# Side-chain replacements in a minibinder against a SocA-like Panacea domain

The target is an antitoxin SocA-like Panacea domain-containing protein from Gammaproteobacteria: MVFLYIITSMLDELKISQVAGYVLSKEDEQTMSILKLMKLLYFIDRASLVEYGCPISYDSMVAMRFGMVLSNTYDLASGTIKSEPNGWESWVSDKENHNVSLKRQNVNIESFDELSEADIEIIDKVWQQYGNKNQWELADMQHDPKICPEWKDPQGSSMPVSYHDIFISIGLDKETASSLSQEIDKRNAINLALNA

The starting minibinder has 88 residues: MTKKERLKEIAKNKVTFKINGKELEADVLSKSVVASVIYIADKLGELDEDSFELLDRALEYLKEDPPFYSPKEFKKYLEKLKKALKKR

This is the structural model for those sequences.
């Protein structure tokens, strides 16, 4: 019997949940459209890749008709897959009228104990740059080859985008892109082993 | 230094910083290196002196680069390194 499984998906659910919670905490009412949240979370992982050569979430990235998305995070937000304890559903509300809200009360920076200082700096930088844009502006920007050259028309459902593709998209040579991608895979495998 | 230049330096396994007047390479400070040392020590039954020296170095590197560890990661790695070192 042959198992079908997703080999590339090693999402750090606790970490991405707290990234989402931190992003939501920046809105006056701690609420935003789910589409806006998904676009910002992609930009956050992308910014970390560009700055440090490493993502924050370790999620699979896909190009969709409406731009780029973190694949398993999208499935968590839509309710397609089950949240783990202290994960997505403990931080982010169910969708209501296309919006999601922060579920935790009285949060401060110490509430986000899965986020490093480097993570917070990336999130703050992405928020400063994109946080005042609406979901449709963000989706349009993710089709702009000057911003997301990695996006290609998936011609239907979705198309995978690798970390290697991101590094090539910003002008790195193939050898450098491969070296960075292999290090990310190594970190992901070690993280899994240490958390098991 | 441009972001591309920095990424090329990361890919070469070198990011330079100073501790006590000495420059050190990025691979020595990466979370992957510290995590790998912990993982290998967990796999080994008895640890020789070279392994304890590697654990000591990993502990120093963990302490030298706290901005890249979450509070939970730092606590977990610190506890695992200290536990392994207690068997010396």
């Amino acid at each position: 019997m042959v198992f079908l499984y997703i080999i590339t998906s090693m999402l750090d659910e606790l970490k991405i949940s707290q990234v989402a919670g931190y992003v939501l905490s920046k809105e006056d009412e701690q609420t935003m459209s789910i589409l806006k949240l998904m676009k910002l979370l992609y930009f956050i992982d992308r910014a970390s890749l560009v700055e440090y050569g490493c993502p924050i979430s370790y999620d699979s990235m896909v190009a969709m008709r409406f731009g780029m998305v973190l694949s398993n995070t999208y499935d968590l937000a839509s309710g397609t897959i089950k949240s783990e304890p202290n994960g997505w559903e403990s931080w982010v509300s169910d969708k209501e009228n296309h919006n999601v809200s922060l579920k935790r009360q009285n949060v401060n920076i110490e509430s986000f104990d899965e986020l490093s200082e480097a993570d917070i700096e990336i999130i703050d930088k992405v928020w400063q740059q994109y946080g005042n844009k609406n979901q449709w502006e963000l989706a349009d920007m993710q089709h702009d080859p000057k911003i997301c050259p990695e996006w290609k028309d998936p011609q239907g459902s979705s198309m995978p985008v690798s970390y290697h593709d991101i590094f090539i998209s910003i002008g790195l040579d193939k050898e450098t892109a491969s070296s960075l991608s292999q290090e990310i895979d190594k970190r992901n495998a070690i993280n899994l082993a240490l958390n098991a | 230094m441009t972001k591309k230049e920095r990424l090329k330096e990361i890919a070469k396994n070198k990011v330079t910083f100073k501790i006590n007047g000495k420059e050190l390479e990025a691979d020595v400070l990466s979370k992957s290196v510290v995590a790998s040392v912990i993982y290998i020590a967990d796999k080994l039954g008895e640890l020789d002196e070279d392994s304890f020296e590697l654990l000591d170095r990993a502990l120093e590197y963990l302490k030298e680069d706290p901005p890249f560890y979450s509070p939970k990661e730092f606590k977990k790695y610190l506890e695992k390194l200290k536990k392994a070192l207690k068997k010396r």

Binder helix 1 lies against a largely nonpolar target patch around Val50, Leu172 and Leu180. Helix 2 meets the target helix bearing Glu183 and Arg187, while the loop entering helix 4 follows the target's acidic stretch from Asp113 to Ala118. All structures and binding effects here are computed, not measured. Each variant is compared with its parent, the best design so far.

## Leu7 to Ala, Ala11 to Asn, Ser32 to Gln

Binder Leu7 rests on the nonpolar patch, Ala11 touches target Thr176, Ser179 and Leu180, and Ser32 hydrogen-bonds to target Glu183 and Arg187. The predicted effect is strongly unfavorable. No reliable pose emerges; lost packing, crowding or broken hydrogen bonds could each contribute.

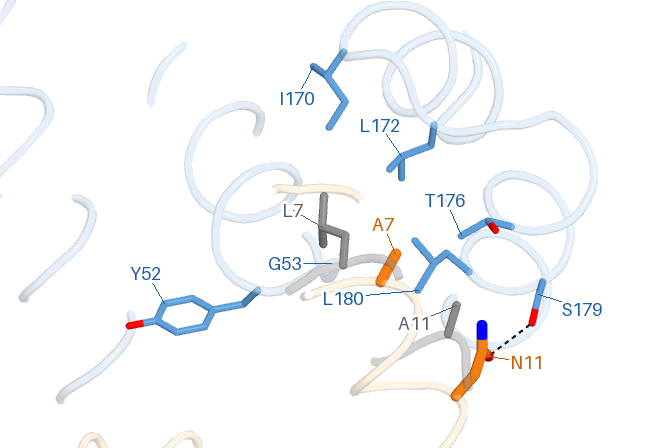
Leu7 to Ala and Ala11 to Asn near target Leu172, Thr176 and Leu180, with old side chains gray, new ones orange and target residues blue. Dashes in these pictures mark polar contacts in a single prediction; only those that persist from model to model count as bonds in the text.

## Asp27 to Phe, Leu54 to Ser, Pro67 to Lys

Binder Asp27 and Leu54 make no lasting contact, while Pro67 forms backbone hydrogen bonds with target Glu117 and Ala118. This variant is predicted to bind better and becomes the parent.

Phe27 lies against target Ser179, Leu180 and Glu183. Lys67 keeps the backbone bonds and adds a salt bridge to target Glu121, while Ser54 stays off the interface. Either the packing or the charge pairing could explain the gain.

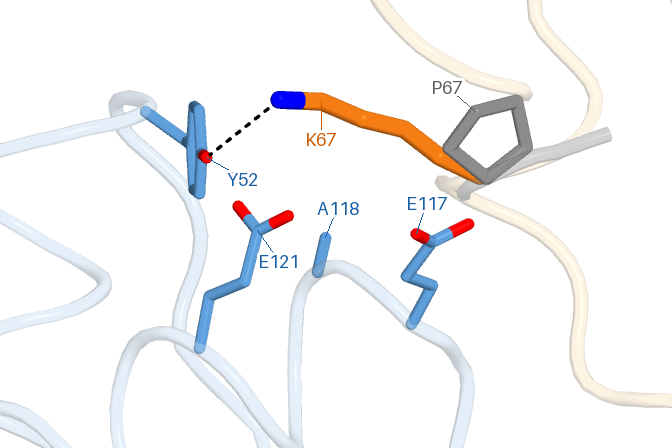
Pro67 to Lys near target Glu117, Ala118 and Glu121.

## Tyr39 to Glu, Phe68 to Leu, Lys76 to Arg

Binder Tyr39 touches target Ala193 and Leu194, Phe68 touches target Tyr52 and Ala118, and Lys76 hydrogen-bonds to target Leu194 and Asn195. In the prediction, the variant underperforms its parent. Glu39 only grazes target Leu194, Leu68 retains just target Tyr52, and Arg76 disengages. The cost may be shared among these losses.

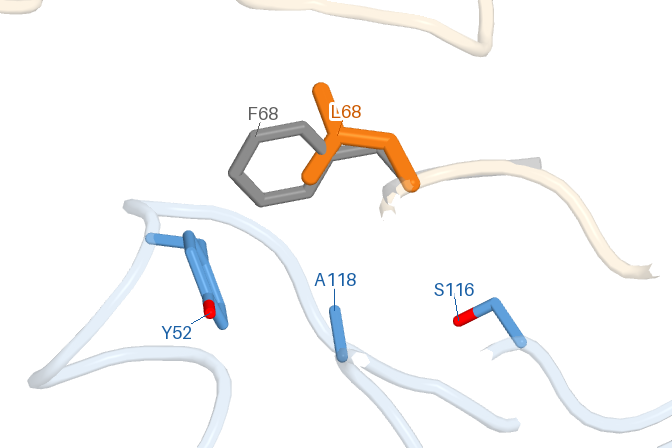
Phe68 to Leu near target Tyr52 and Ala118.

## Leu7 to Phe, Lys72 to Glu, Lys76 to Leu

Binder Leu7 contacts target Val50, Phe167, Leu172 and Leu180. Lys72 forms a salt bridge with target Glu114, and Lys76 bonds to target Leu194 and Asn195. The variant is expected to bind far worse. Its placement is uncertain, but the ring may crowd the patch, and glutamate may repel the acidic stretch.

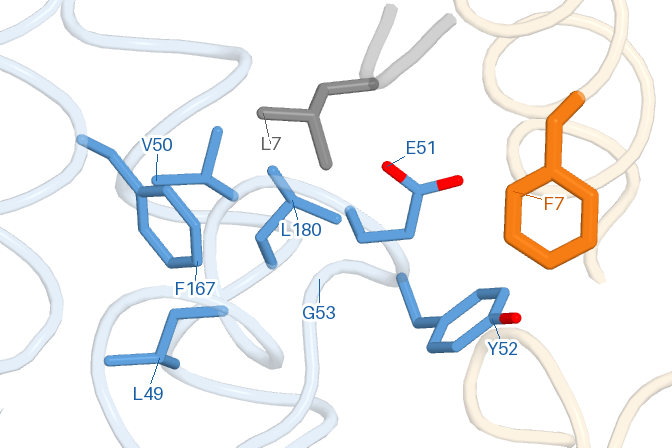
Leu7 to Phe, laid onto the parent's pose, near target Val50, Phe167 and Leu180.

## Ile10 to Val

Binder Ile10 leans against target Tyr52. The replacement is computed to be unfavorable. Valine, one carbon smaller, only brushes target Tyr52 and Leu180, suggesting that reach matters in this parent.

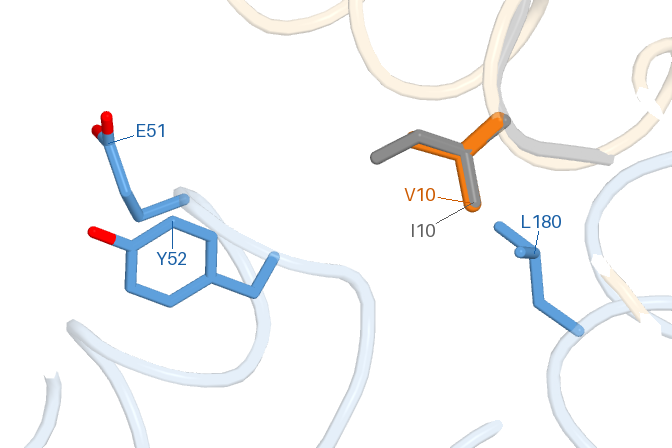
Ile10 to Val near target Tyr52 and Leu180.

## Lys4 to Trp

Binder Lys4 lies across target Gly171 and Leu172. For this variant, predicted binding is far weaker. No dependable pose shows why, though the bulky indole may not fit at the edge of the patch.

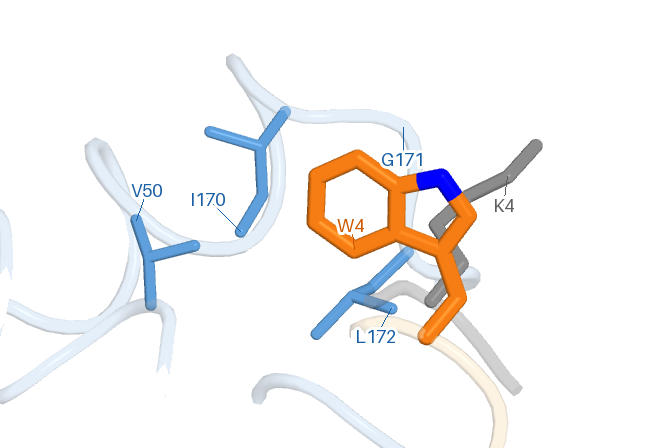
Lys4 to Trp near target Ile170, Gly171 and Leu172.

## Leu7 to Ser

Binder Leu7 sits among target Val50, Phe167, Leu172 and Leu180. The modelled variant falls far below its parent. Ser7 reaches only target Leu172, and binder Arg6 loses its hydrogen bond to the backbone of target Glu51. A small polar side chain probably leaves this hydrophobic space underfilled.

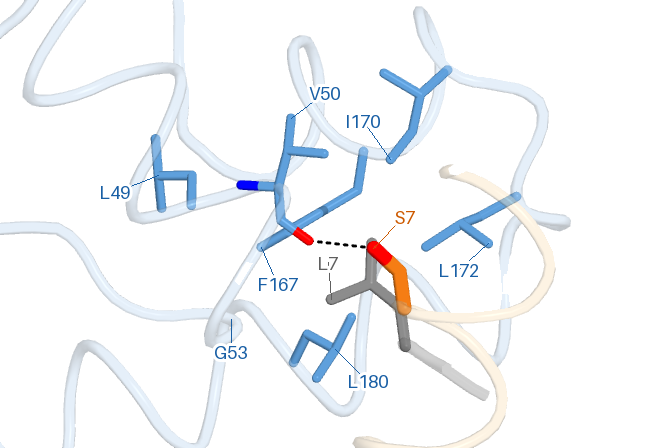
Leu7 to Ser near target Val50, Phe167, Leu172 and Leu180.

## Val28 to Asp

Binder Val28 occupies a loop and has no persistent target contact. The variant is expected to bind better and becomes the parent.

Asp28 also stays off the target, but helix 2 gains contacts: Ala35 with target Ile190, Ile38 with target Leu194, and a hydrogen bond from Ser36 to target Lys186. Others disappear, including that of binder Ile10 with target Tyr52. The benefit seems indirect, perhaps a change in how helix 2 settles.

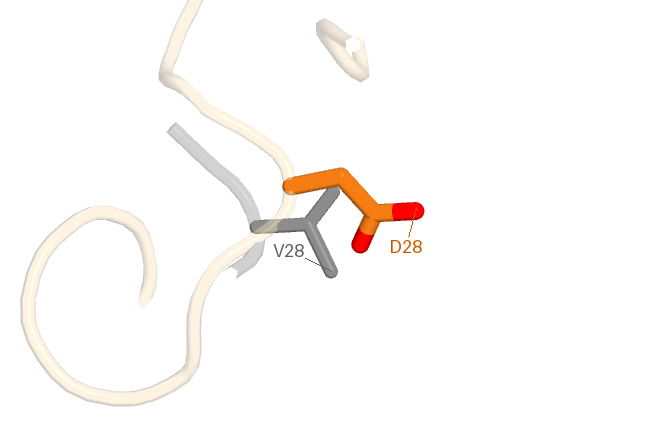
Val28 to Asp, with no target residue close enough to draw.

## Phe27 to Met, Ser32 to Gly, Ser36 to Ala

Binder Phe27 covers target Ser179, Leu180 and Glu183, while the serines hydrogen-bond to target Glu183, Lys186 and Arg187. The predicted effect is unfavorable. Met27 keeps the ring's partners, but Gly32 and Ala36 hardly reach the target. The missing hydroxyls are a likely cause, and glycine may also loosen the helix.

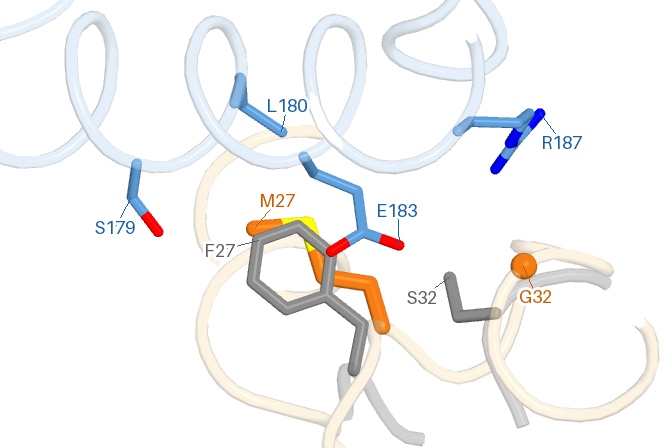
Phe27 to Met and Ser32 to Gly near target Leu180, Glu183 and Arg187.

## Phe27 to Asn

Binder Phe27 meets target Ser179, Leu180 and Glu183 from strand 2. Predicted binding for this variant is about unchanged. Asn27 retains only target Glu183, but binder Ile10 and Ala11 pick up contacts with target Thr176, Ser179 and Leu180, which may compensate. The parent keeps Phe27.

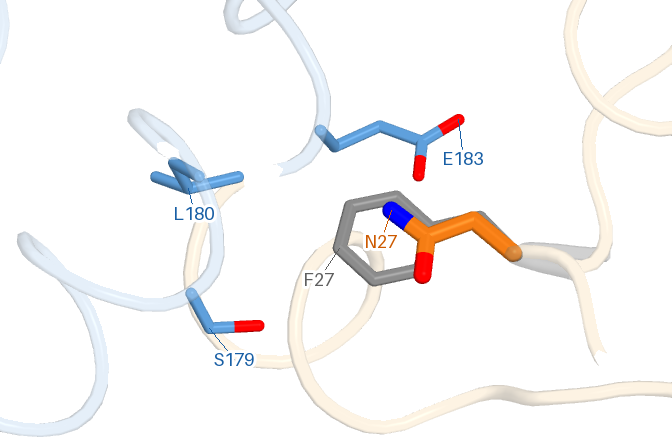
Phe27 to Asn near target Ser179, Leu180 and Glu183.

## Lys4 to Ile, Ile38 to Leu, Tyr77 to Lys

Binder Lys4 touches target Gly171 and Leu172. Binder Ile38 and Tyr77 touch target Leu194, and the tyrosine also hydrogen-bonds to target Asn191. In the prediction, the variant performs like its parent, which is retained.

Ile4 meets target Ile170 and Leu172, Leu38 skims target Leu194, and Lys77 preserves the hydrogen bond. Binder Ser36 loses its bond to target Lys186, so that bond may be dispensable or offset by new packing elsewhere.

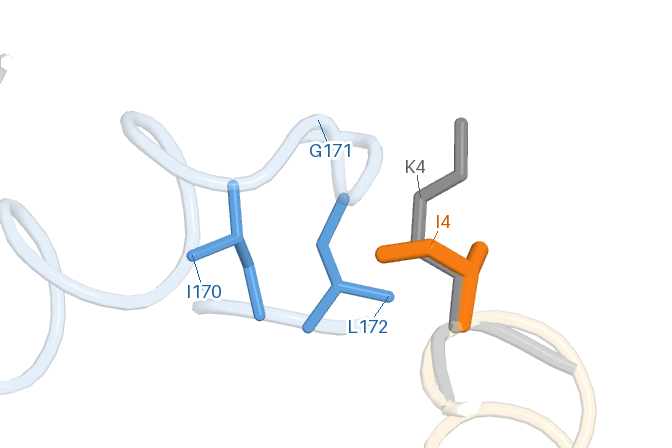
Lys4 to Ile near target Ile170, Gly171 and Leu172.

## Ser70 to Trp

Binder Ser70 nestles against target Glu114 and Leu115. The variant is expected to bind much more weakly. Trp70 finds no stable partner, and binder Glu25, Ser36 and Tyr39 also lose contacts. The large ring probably cannot fit and shifts the binder.

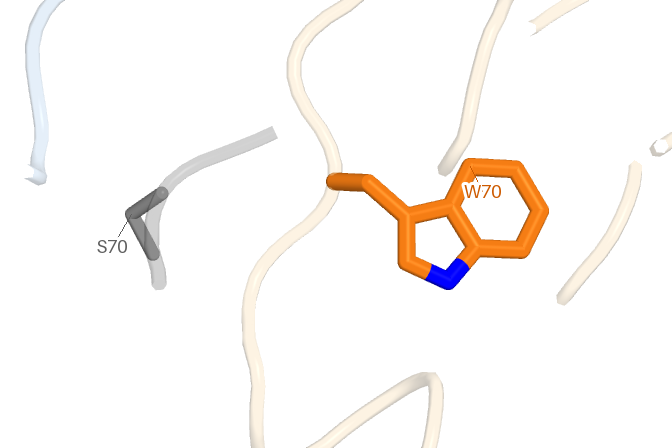
Ser70 to Trp, with the parent laid onto the new pose and no target residue close enough to draw.

## Phe27 to Met

Binder Phe27, which touches target Ser179, Leu180 and Glu183, now becomes methionine with no accompanying change. The computed effect is negligible, and the parent stays. Met27 holds the same partners, implying that the earlier loss with Met27 comes from replacing one or both serines.

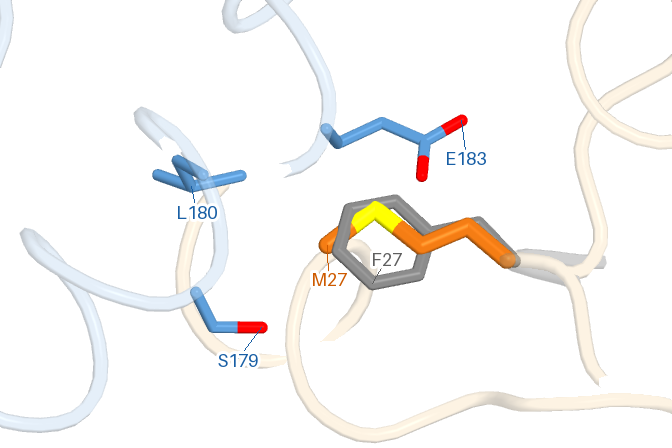
Phe27 to Met near target Ser179, Leu180 and Glu183.

## Lys72 to Arg

Binder Lys72 forms salt bridges with target Asp113 and Glu114, plus a backbone hydrogen bond with the former. The variant is predicted to bind about as well and is not carried forward. Arg72 preserves these interactions, suggesting that either positive side chain serves.

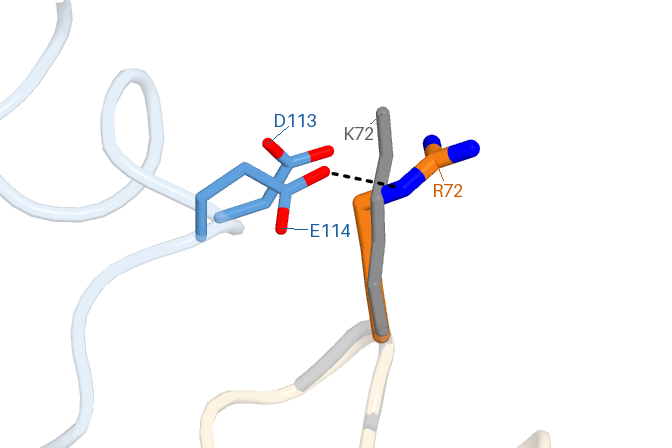
Lys72 to Arg near target Asp113 and Glu114.

## Lys4 to Tyr, Phe27 to Tyr, Lys67 to Met

Binder Lys4 touches target Gly171 and Leu172, Phe27 covers target Ser179, Leu180 and Glu183, and Lys67 pairs with target Glu121. The modelled variant underperforms its parent.

Tyr4 keeps the same partners, and Tyr27 hydrogen-bonds to target Ser179 but leaves Leu180. Met67 keeps the backbone bonds without the salt bridge. That lost charge is a plausible cause, although no variant isolates it.

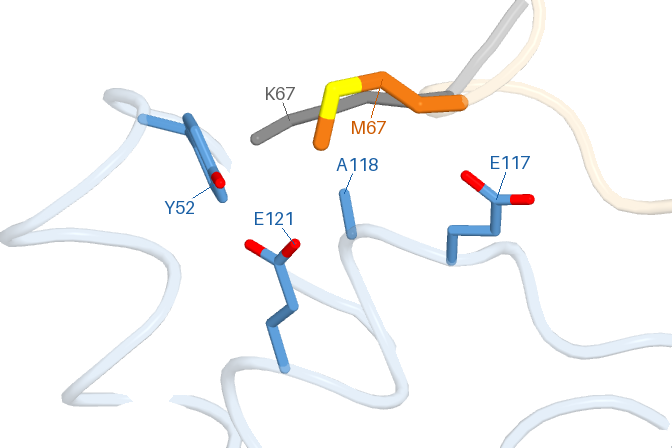
Lys67 to Met near target Glu117, Ala118 and Glu121.

## Ser70 to Asp

Binder Ser70 lies against target Glu114 and Leu115. The variant is expected to bind far worse. No trustworthy pose results, but a carboxylate would probably be repelled by target Asp113 and Glu114. Together with the tryptophan result, this suggests a need for a small, uncharged residue.

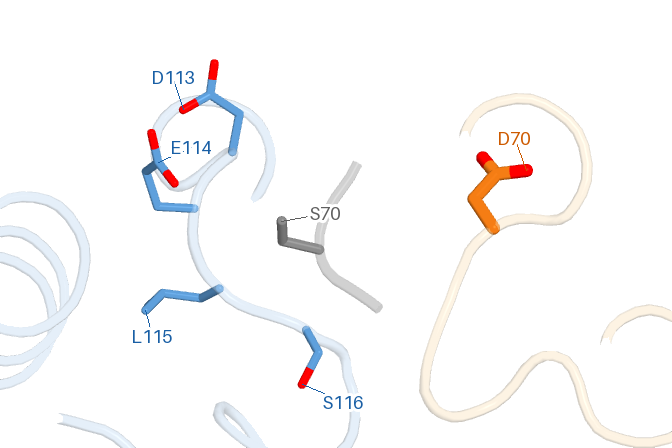
Ser70 to Asp, laid onto the parent's pose, near target Asp113, Glu114 and Leu115.

## The final design and what the target favors

The best design carries Asp27 to Phe, Val28 to Asp, Leu54 to Ser and Pro67 to Lys, and is predicted to bind far better than the start: MTKKERLKEIAKNKVTFKINGKELEAFDLSKSVVASVIYIADKLGELDEDSFESLDRALEYLKEDPKFYSPKEFKKYLEKLKKALKKR

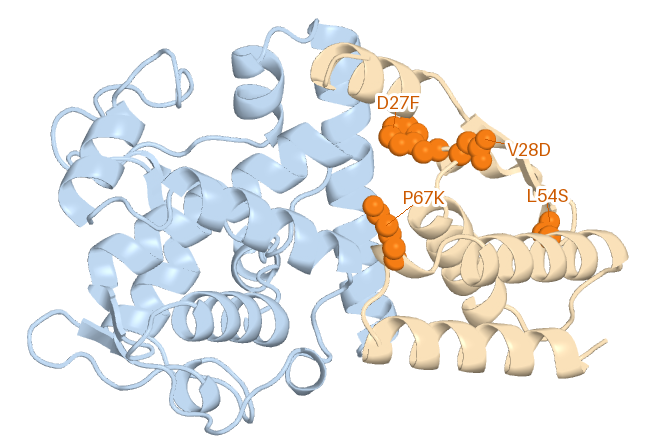
The final complex, with the target pale blue, the binder pale orange and side chains that differ from the start as orange spheres.

At the nonpolar patch, the predictions favor leucine at binder position 7. Serine is very costly there, as are combinations containing alanine or phenylalanine. Position 4 accepts lysine, and apparently isoleucine, but not tryptophan. Isoleucine is preferred to valine at position 10, although it makes no steady contact in the final design.

Along the acidic stretch, the predictions favor backbone pairing supported by positive charge: lysine or arginine at binder position 72 and probably lysine at 67. Between them, position 70 is best kept as serine, avoiding bulk and negative charge. Phe68 appears worth keeping, on evidence from a combined replacement.

Against the target helix bearing Glu183, binder position 27 accepts phenylalanine, methionine or asparagine, and aspartate is favored over valine at 28 despite making no steady contact. Combined replacements also support keeping the binder's Tyr39 ring, Lys76 and the hydrogen-bonding serines of helix 2, with Ser32 the likelier of these serines to matter.